Engineer: A phenylalanine sits midway along the helical part of this site, beside a strand. What protein is it in, and what binder do we start with?

Analyst: The target is a DUF3194 domain-containing protein from unclassified Candidatus Bathyarchaeota, and the binder is a nanobody. All structures here are computed, and changes in binding reflect how a model judges each variant's interface, not measurements.

Engineer: So, numbering each chain sequentially, the target is: MGRPSVPVSSMTYEAIEELCERAEEAARRYILARVPRRSITDLTITVDAEETEDGDLNVNVDVEVKLSPTMRNFDVEGLVNEAVEASFKAVEDYLGKT

And the starting nanobody is: QVQLVESGGGLVQAGGSLRLSCAASRRTSSFRAMAWFRQAPGKEREFVAKISSSGGSTTYGDSVKGRFTISRDNAEYLVYLQMDSLKPEDTAVYYCAAGRYFIIGVGASGYDYWGQGTQVTVSS

Folding the sequences together gives this model.
């Protein structure tokens, strides 16, 4: 009975799926707000979540953006990092409202 | 290989302040979170604070909330822990940790990289 940690493992499978969907939507929305859709040749966002032995939830957000050659000087790495942070904020907002 | 190095520990009177620093030995964009943990003699390791890669998300352990502030300097890949209003019970070895996940919770198992620790001693 007496594990010392305060786990998040009480989340349902459905709640974890919604959390991941919201994180993906936030990253996608962030990117689409900052580059023209017609300039995007690939946009892949993967969000996974896994419970740890401590009862925590590890959230992985992976974003790959490829832009057209007319955008060759654009800072894609910066855009990706910012989109990932937008997804983390969405996760926190979801958990604060549920 | 990435190594984390803590600095800024020492002896301080109760009510005083210290600022701990954590530096990575090389730049890496794979860190999604950095954290401080502490361990006093004979006790389990305790979560102190964590911060996301951009600095936009911070979380504090209940025993330090309102007294400690975690922050980061993204240009230098440095993480700081400002410790104010220190108490004897804050005496511990403080460890910096970093990981590739955004972690929901206060556990340690999601962090891949750990520093050697720096001693903080708060005298009454």
């Amino acid at each position: 009975m007496g594990r010392p940690s305060v786990p998040v493992s009480s989340m349902t499978y459905e709640a974890i799926e919604e959390l991941c969907e919201r994180a993906e939507e936030a990253a996608r929305r962030y990117i689409l707000a900052r580059v023209p859709r017609r300039s995007i040749t690939d946009l892949t966002i993967t969000v996974d979540a896994e419970e740890t032995e401590d009862g925590d939830l590890n959230v992985n957000v992976d974003v790959e953006v490829k832009l057209s050659p007319t955008m060759r000087n654009f800072d894609v790495e910066g855009l990706v990092n910012e989109a990932v942070e937008a997804s983390f904020k969405a996760v926190e907002d979801y958990l604060g409202k549920t | 290989q990435v190594q984390l190095v803590e600095s800024g520990g020492g002896l301080v009177q109760a009510g005083g302040s210290l600022r701990l620093s954590c530096a990575a030995s090389r730049r890496t964009s794979s860190f999604r979170a950095m954290a401080w943990f502490r361990q006093a003699p004979g006790k389990e390791r305790e979560f102190v604070a964590k911060i996301s890669s951009s600095g936009g998300s911070t979380t504090y352990g209940d025993s330090v909330k309102g007294r400690f502030t975690i922050s980061r300097d993204n240009a230098e890949y440095l993480v700081y822990l400002q410790m104010d209003s220190l108490k004897p019970e804050d005496t511990a070895v403080y460890y910096c940790a970093a990981g590739r996940y955004f972690i929901i919770g206060v556990g340690a198992s999601g962090y891949d990289y750990w520093g050697q620790g720096t001693q903080v001693t708060v005298s009454s």

What do Ser52Thr and Ile104Phe do?

Analyst: Binder Ser52, in CDR2, hydrogen-bonds to target Glu85. Ile104, in CDR3, pairs its backbone with target Leu57 and touches Leu57, Val91 and Leu95. The mutant is expected to be a stronger binder and becomes the best design so far. Thr52 keeps the bond and adds target Phe88, that helical phenylalanine. Phe104 keeps the pairing and spans target Val59, Phe88, Val91, Glu92 and Leu95. Fuller hydrophobic packing probably helps, though neither mutation is isolated.

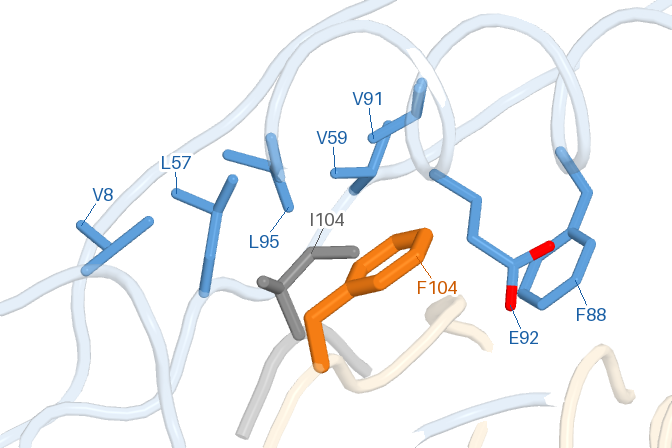
Ile104Phe near target Leu57, Phe88, Val91 and Leu95, with the old side chain gray, the new one orange and target residues blue. Here and below, any dashes link polar atoms that lie close in one sampled model; the text follows the consensus of the predictions, so the two can differ.

Engineer: What about Arg32Gln, Ser54Gly and Gly105Ala?

Analyst: Arg32, in CDR1, bonds to target Val61's backbone and lies against Val84. Binder Ser54 bonds to target Glu85, and Gly105 grazes target Asp56. This ranks far lower. The model cannot place the nanobody reliably, so no contacts explain why.

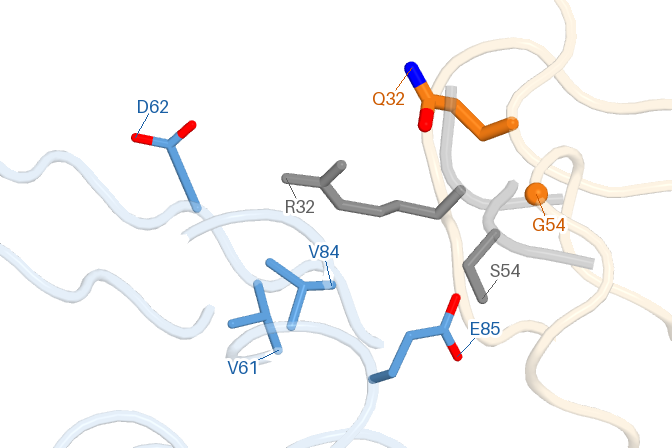
Arg32Gln and Ser54Gly near target Val61, Val84 and Glu85.

Engineer: And Gly56Ala, Thr59Val and Ser109Thr?

Analyst: Binder Gly56 brushes target Glu85, binder Thr59 has no stable contact, and Ser109 bonds to target Thr52 and Asp54. The ranking is about the same, so none is kept. Thr109 still bonds to Asp54 and now rests against target Thr52. Ala56 and Val59 remain peripheral, which may explain the tolerance.

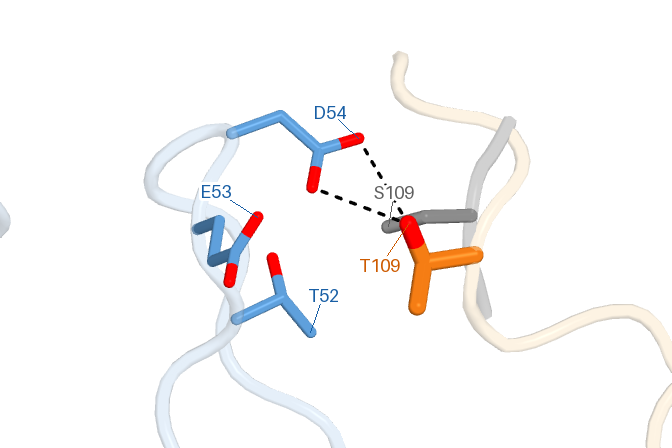
Ser109Thr near target Thr52, Glu53 and Asp54.

Engineer: How do Ser57Glu and Gly105Tyr fare?

Analyst: Binder Ser57 lies against target Phe88, and Gly105 just reaches target Asp56. The calculation strongly disfavors the pair and finds no dependable arrangement. An acid near target Glu85 and Glu92 could be repelled, or position 105 may need glycine's compactness.

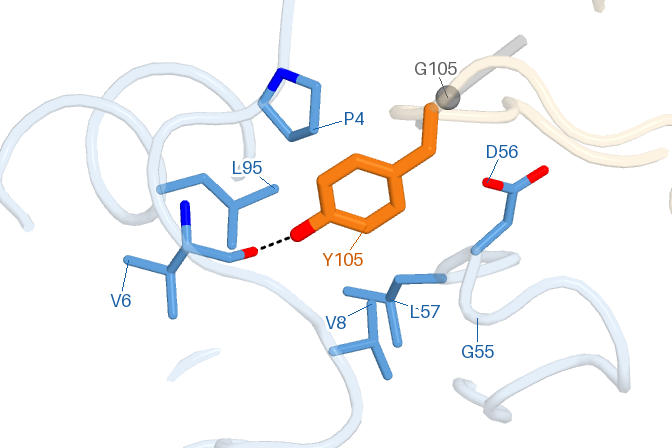
Gly105Tyr near target Asp56, Leu57 and Leu95.

Engineer: Suppose we combine Phe104Tyr and Gly107Tyr?

Analyst: Phe104 lies between the target's strand and helix, and Gly107's backbone bonds to target Asp56. A much weaker binder is expected, with its position left uncertain. A hydroxyl may suit Phe104's largely hydrophobic surroundings poorly, but the mutations cannot be separated here.

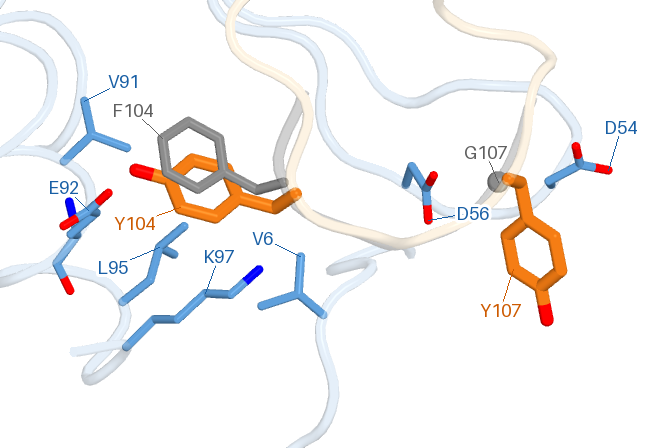
Phe104Tyr and Gly107Tyr near target Asp54, Asp56, Val91 and Leu95.

Engineer: What does Phe102Tyr do alone?

Analyst: Phe102, in CDR3, pairs its backbone with target Val59 and nestles against Val61, Val84 and Phe88. The mutant ranks lower. Tyr102 retains the pairing and Phe88 but loses Val61 and Val84, suggesting that this valine patch prefers a wholly nonpolar side chain.

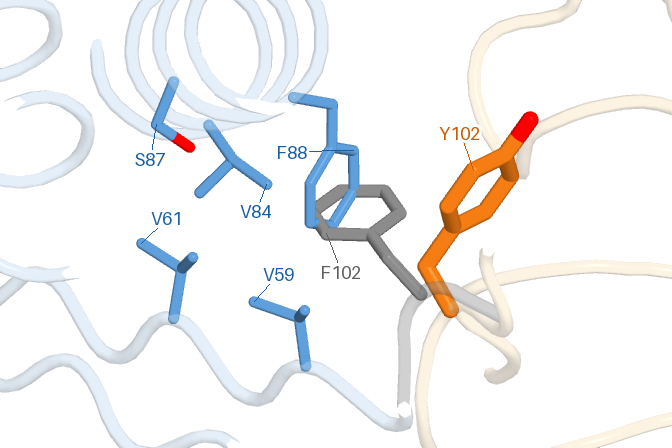
Phe102Tyr near target Val59, Val61, Val84 and Phe88.

Engineer: And Arg32Tyr?

Analyst: Arg32 reaches target Val61's backbone and Val84. Tyrosine is heavily disfavored by the calculation. It keeps the backbone bond but loses Val84, while binder Phe102 loses both valines. A rigid ring may disturb packing that a long, flexible chain allows.

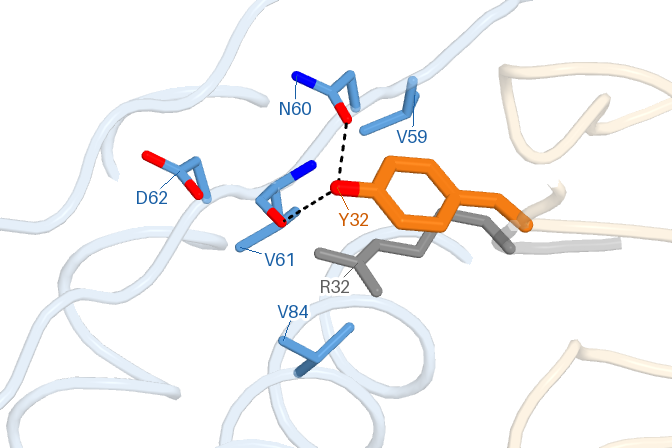
Arg32Tyr near target Val61, Asp62 and Val84.

Engineer: Does Thr59Leu matter?

Analyst: Binder Thr59 has no lasting partner on the target. Predicted binding is essentially unchanged, and the mutation is dropped. Leucine finds no partner either, so this CDR2 position seems to lie outside the interface.

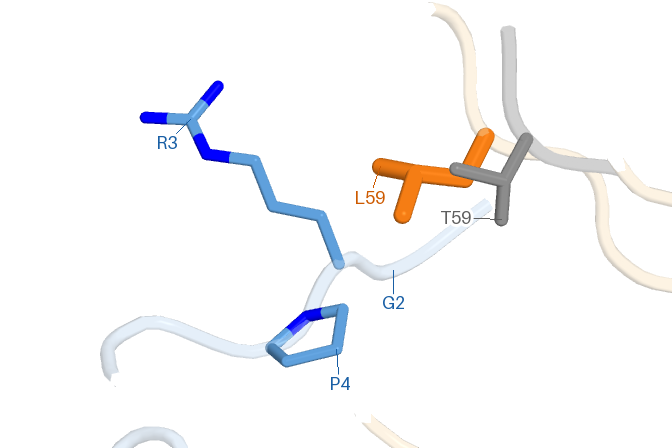
Thr59Leu with target Gly2, Arg3 and Pro4.

Engineer: What happens with Ser54Lys and Tyr101Leu?

Analyst: Binder Ser54 bonds to target Glu85, and Tyr101 lies along target Asn58, Val59 and Asn60. The mutant ranks about level and is not adopted. Leu101 covers the same stretch, so a ring appears unnecessary. Lys54 only skims Glu85, but binder Ser53 gains a bond to it, perhaps compensating.

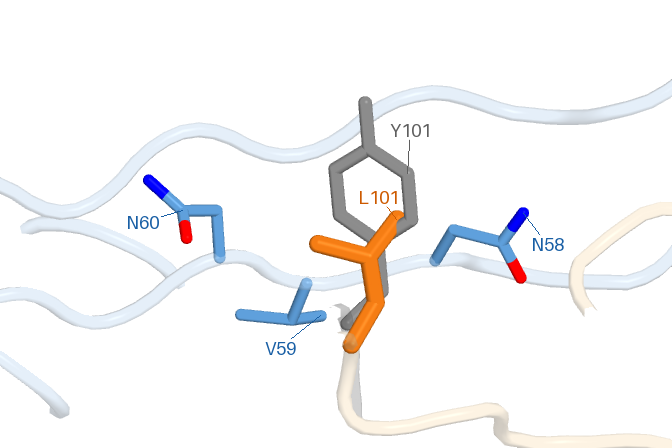
Tyr101Leu beside target Asn58, Val59 and Asn60.

Engineer: How about Ser54His with Phe102Asn?

Analyst: These replace binder Ser54's bond to target Glu85 and Phe102's ring against target Val61, Val84 and Phe88. Weaker binding is expected. His54 bonds to target Asn81 instead. Asn102 loses both valines, as tyrosine does, again hinting that polar groups suit that patch badly.

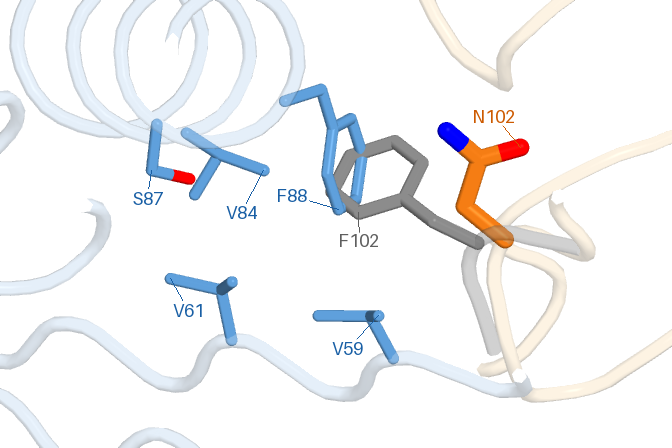
Phe102Asn near target Val59, Val61, Val84 and Phe88.

Engineer: What do Arg32Asn and Arg100His give?

Analyst: Arg32 engages target Val61 and Val84, while binder Arg100 grazes target Asn60. The result ranks much lower. Neither replacement holds a contact. Asparagine is probably too short to reach Val61, though His100 may contribute too.

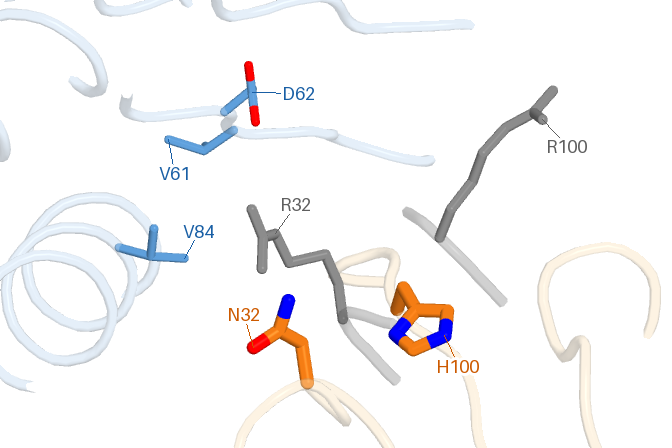
Arg32Asn and Arg100His with target Val61, Asp62 and Val84.

Engineer: And Phe102Arg with Phe104Ile?

Analyst: Both rings touch target Phe88, and their backbones pair with the target strand. The calculation disfavors this mutant sharply and settles on no reliable complex. The starting design docks with Ile104, so a charge on the valine patch is the likelier problem.

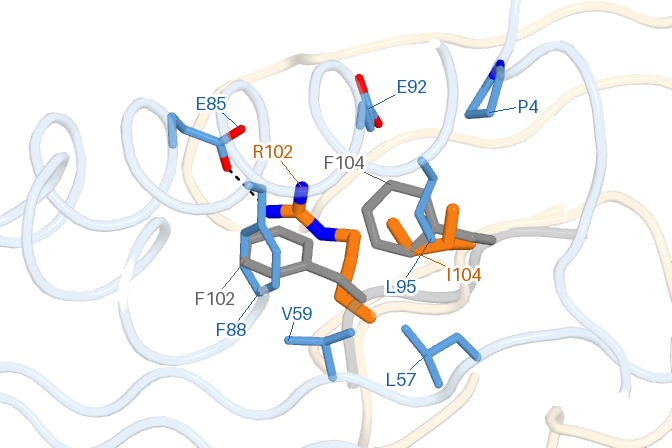
Phe102Arg and Phe104Ile near target Leu57, Val59, Phe88 and Leu95.

Engineer: What about Gly56Ser alone?

Analyst: Binder Gly56 makes only a glancing contact with target Glu85. Serine is favored by the calculation, making this the best design so far. Its hydrogen bond to Glu85 plausibly explains the gain, although binder Thr52 loses its own bond there.

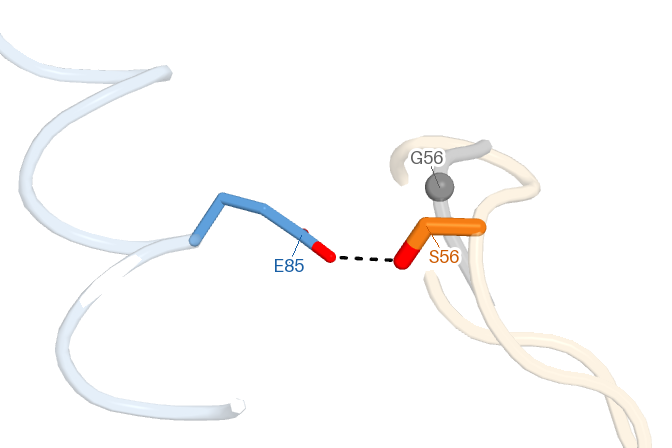
Gly56Ser beside target Glu85.

Engineer: Now Ala33Glu, Ser56Gly and Tyr101Asp?

Analyst: Binder Ala33 has no stable contact, Ser56 bonds to target Glu85, and Tyr101 covers target Asn58 through Asn60. The mutant ranks higher and is carried forward, with glycine restored at 56. Asp101 adds hydrogen bonds to Asn58 and Asn60, while Glu33 brushes target Phe88. Binder Thr52 and Ser57 now bond to Glu85. A carboxylate suits asparagine amides, but the gain belongs to the combination.

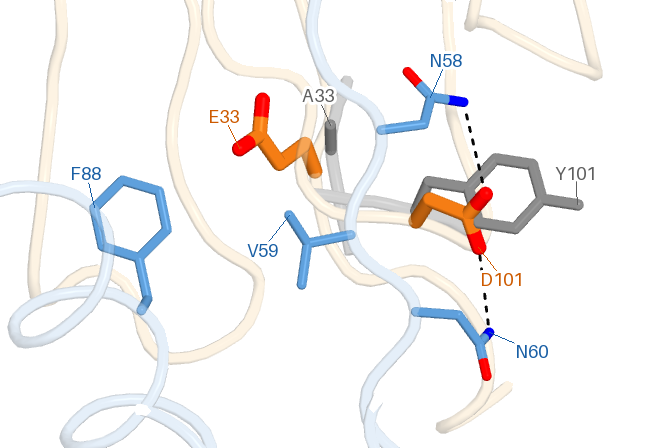
Tyr101Asp and Ala33Glu near target Asn58, Asn60 and Phe88.

Engineer: How do Thr52Gly and Gly105Gln compare?

Analyst: Binder Thr52 links target Glu85 and Phe88, and Gly105 skims target Asp56. This is expected to be a far weaker binder, and no trustworthy placement emerges. Removing threonine's side chain or crowding the CDR3 loop could each be responsible.

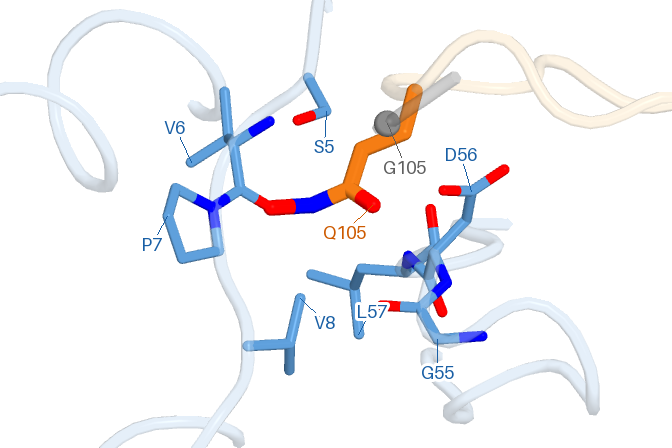
Gly105Gln near target Gly55, Asp56 and Leu57.

Engineer: What of Phe104Tyr with Ser109Glu?

Analyst: Phe104 spans target Val59 and the helix, while Ser109 bonds to target Thr52 and Asp54. The pair ranks far lower. Tyr104 keeps its packing and even bonds to target Phe88's backbone. Glu109 loses serine's bonds and sits near target Glu53 and Asp54. Repulsion is a likely cause, although both Tyr104 mutants fare badly.

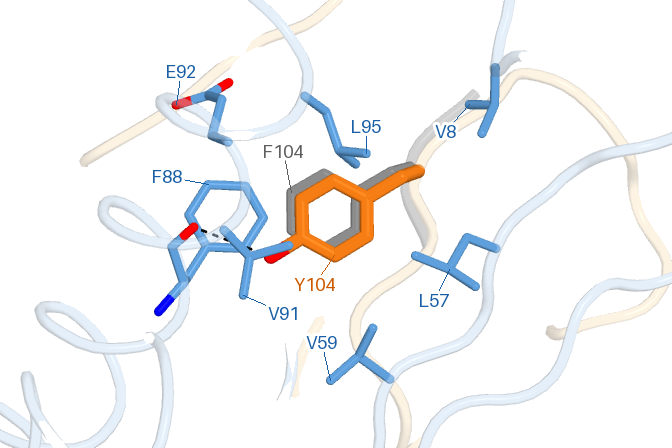
Phe104Tyr near target Leu57, Phe88, Val91 and Leu95.

Engineer: And Arg32Lys with Gly107His?

Analyst: Arg32 contacts target Val61's backbone and Val84, and Gly107 offers only its backbone to target Asp56. The calculation favors this mutant, which becomes the best design so far. Lys32 preserves arginine's contacts and also leans on Val61. His107 lies against target Asp54 and Asp56, adding a bond to Asp56. Either could help, since lysine stays long and flexible and histidine can donate a hydrogen bond to an acid.

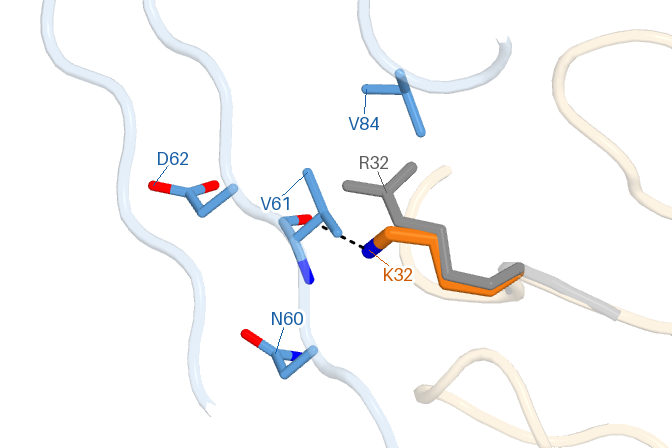
Arg32Lys near target Val61, Asp62 and Val84.

Engineer: What do Phe104Leu and Gly105Tyr do?

Analyst: Phe104 touches target Val59, Phe88, Val91, Glu92 and Leu95, and Gly105 grazes target Asp56. The mutant ranks much lower, without a convincing docked structure. Every mutant replacing Gly105 behaves this way, suggesting the loop needs glycine, though that replacement never occurs alone.

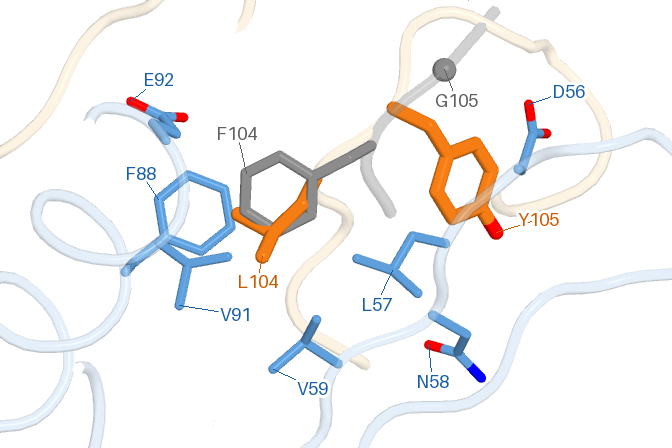
Phe104Leu and Gly105Tyr near target Asp56, Leu57, Phe88 and Val91.

Engineer: Which design is best overall?

Analyst: The one carrying Arg32Lys, Ala33Glu, Ser52Thr, Tyr101Asp, Ile104Phe and Gly107His. It is expected to be a much stronger binder than the start, with a confidently modelled interface. Its sequence is: QVQLVESGGGLVQAGGSLRLSCAASRRTSSFKEMAWFRQAPGKEREFVAKITSSGGSTTYGDSVKGRFTISRDNAEYLVYLQMDSLKPEDTAVYYCAAGRDFIFGVHASGYDYWGQGTQVTVSS

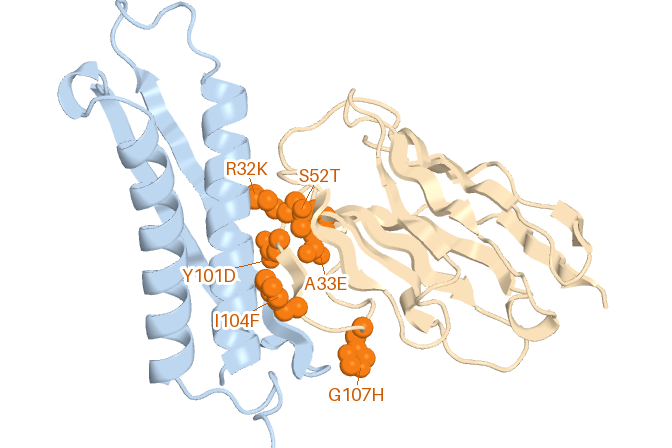
The final complex, with the target pale blue, the binder pale orange and side chains that differ from the start as orange spheres.

Engineer: So what does this target want from a binder?

Analyst: The predictions favor a CDR3 that pairs its backbone with target Leu57 and Val59 and sets phenylalanines at binder positions 102 and 104 against the hydrophobic surface around target Phe88. They favor a long, flexible, positive side chain at binder 32, reaching target Val61 and Val84, and small hydroxyl-bearing CDR2 residues around target Glu85. At the polar edges, the best design puts Asp101 by target Asn60, and His107 and Ser109 by target Asp54 and Asp56.

They argue against polar side chains at binder 102 and a short or aromatic one at 32. Less certainly, because these mutations come with others, they also discourage replacing Gly105, putting tyrosine at 104, or placing acids at binder 57 and 109, near the target's own negative charges.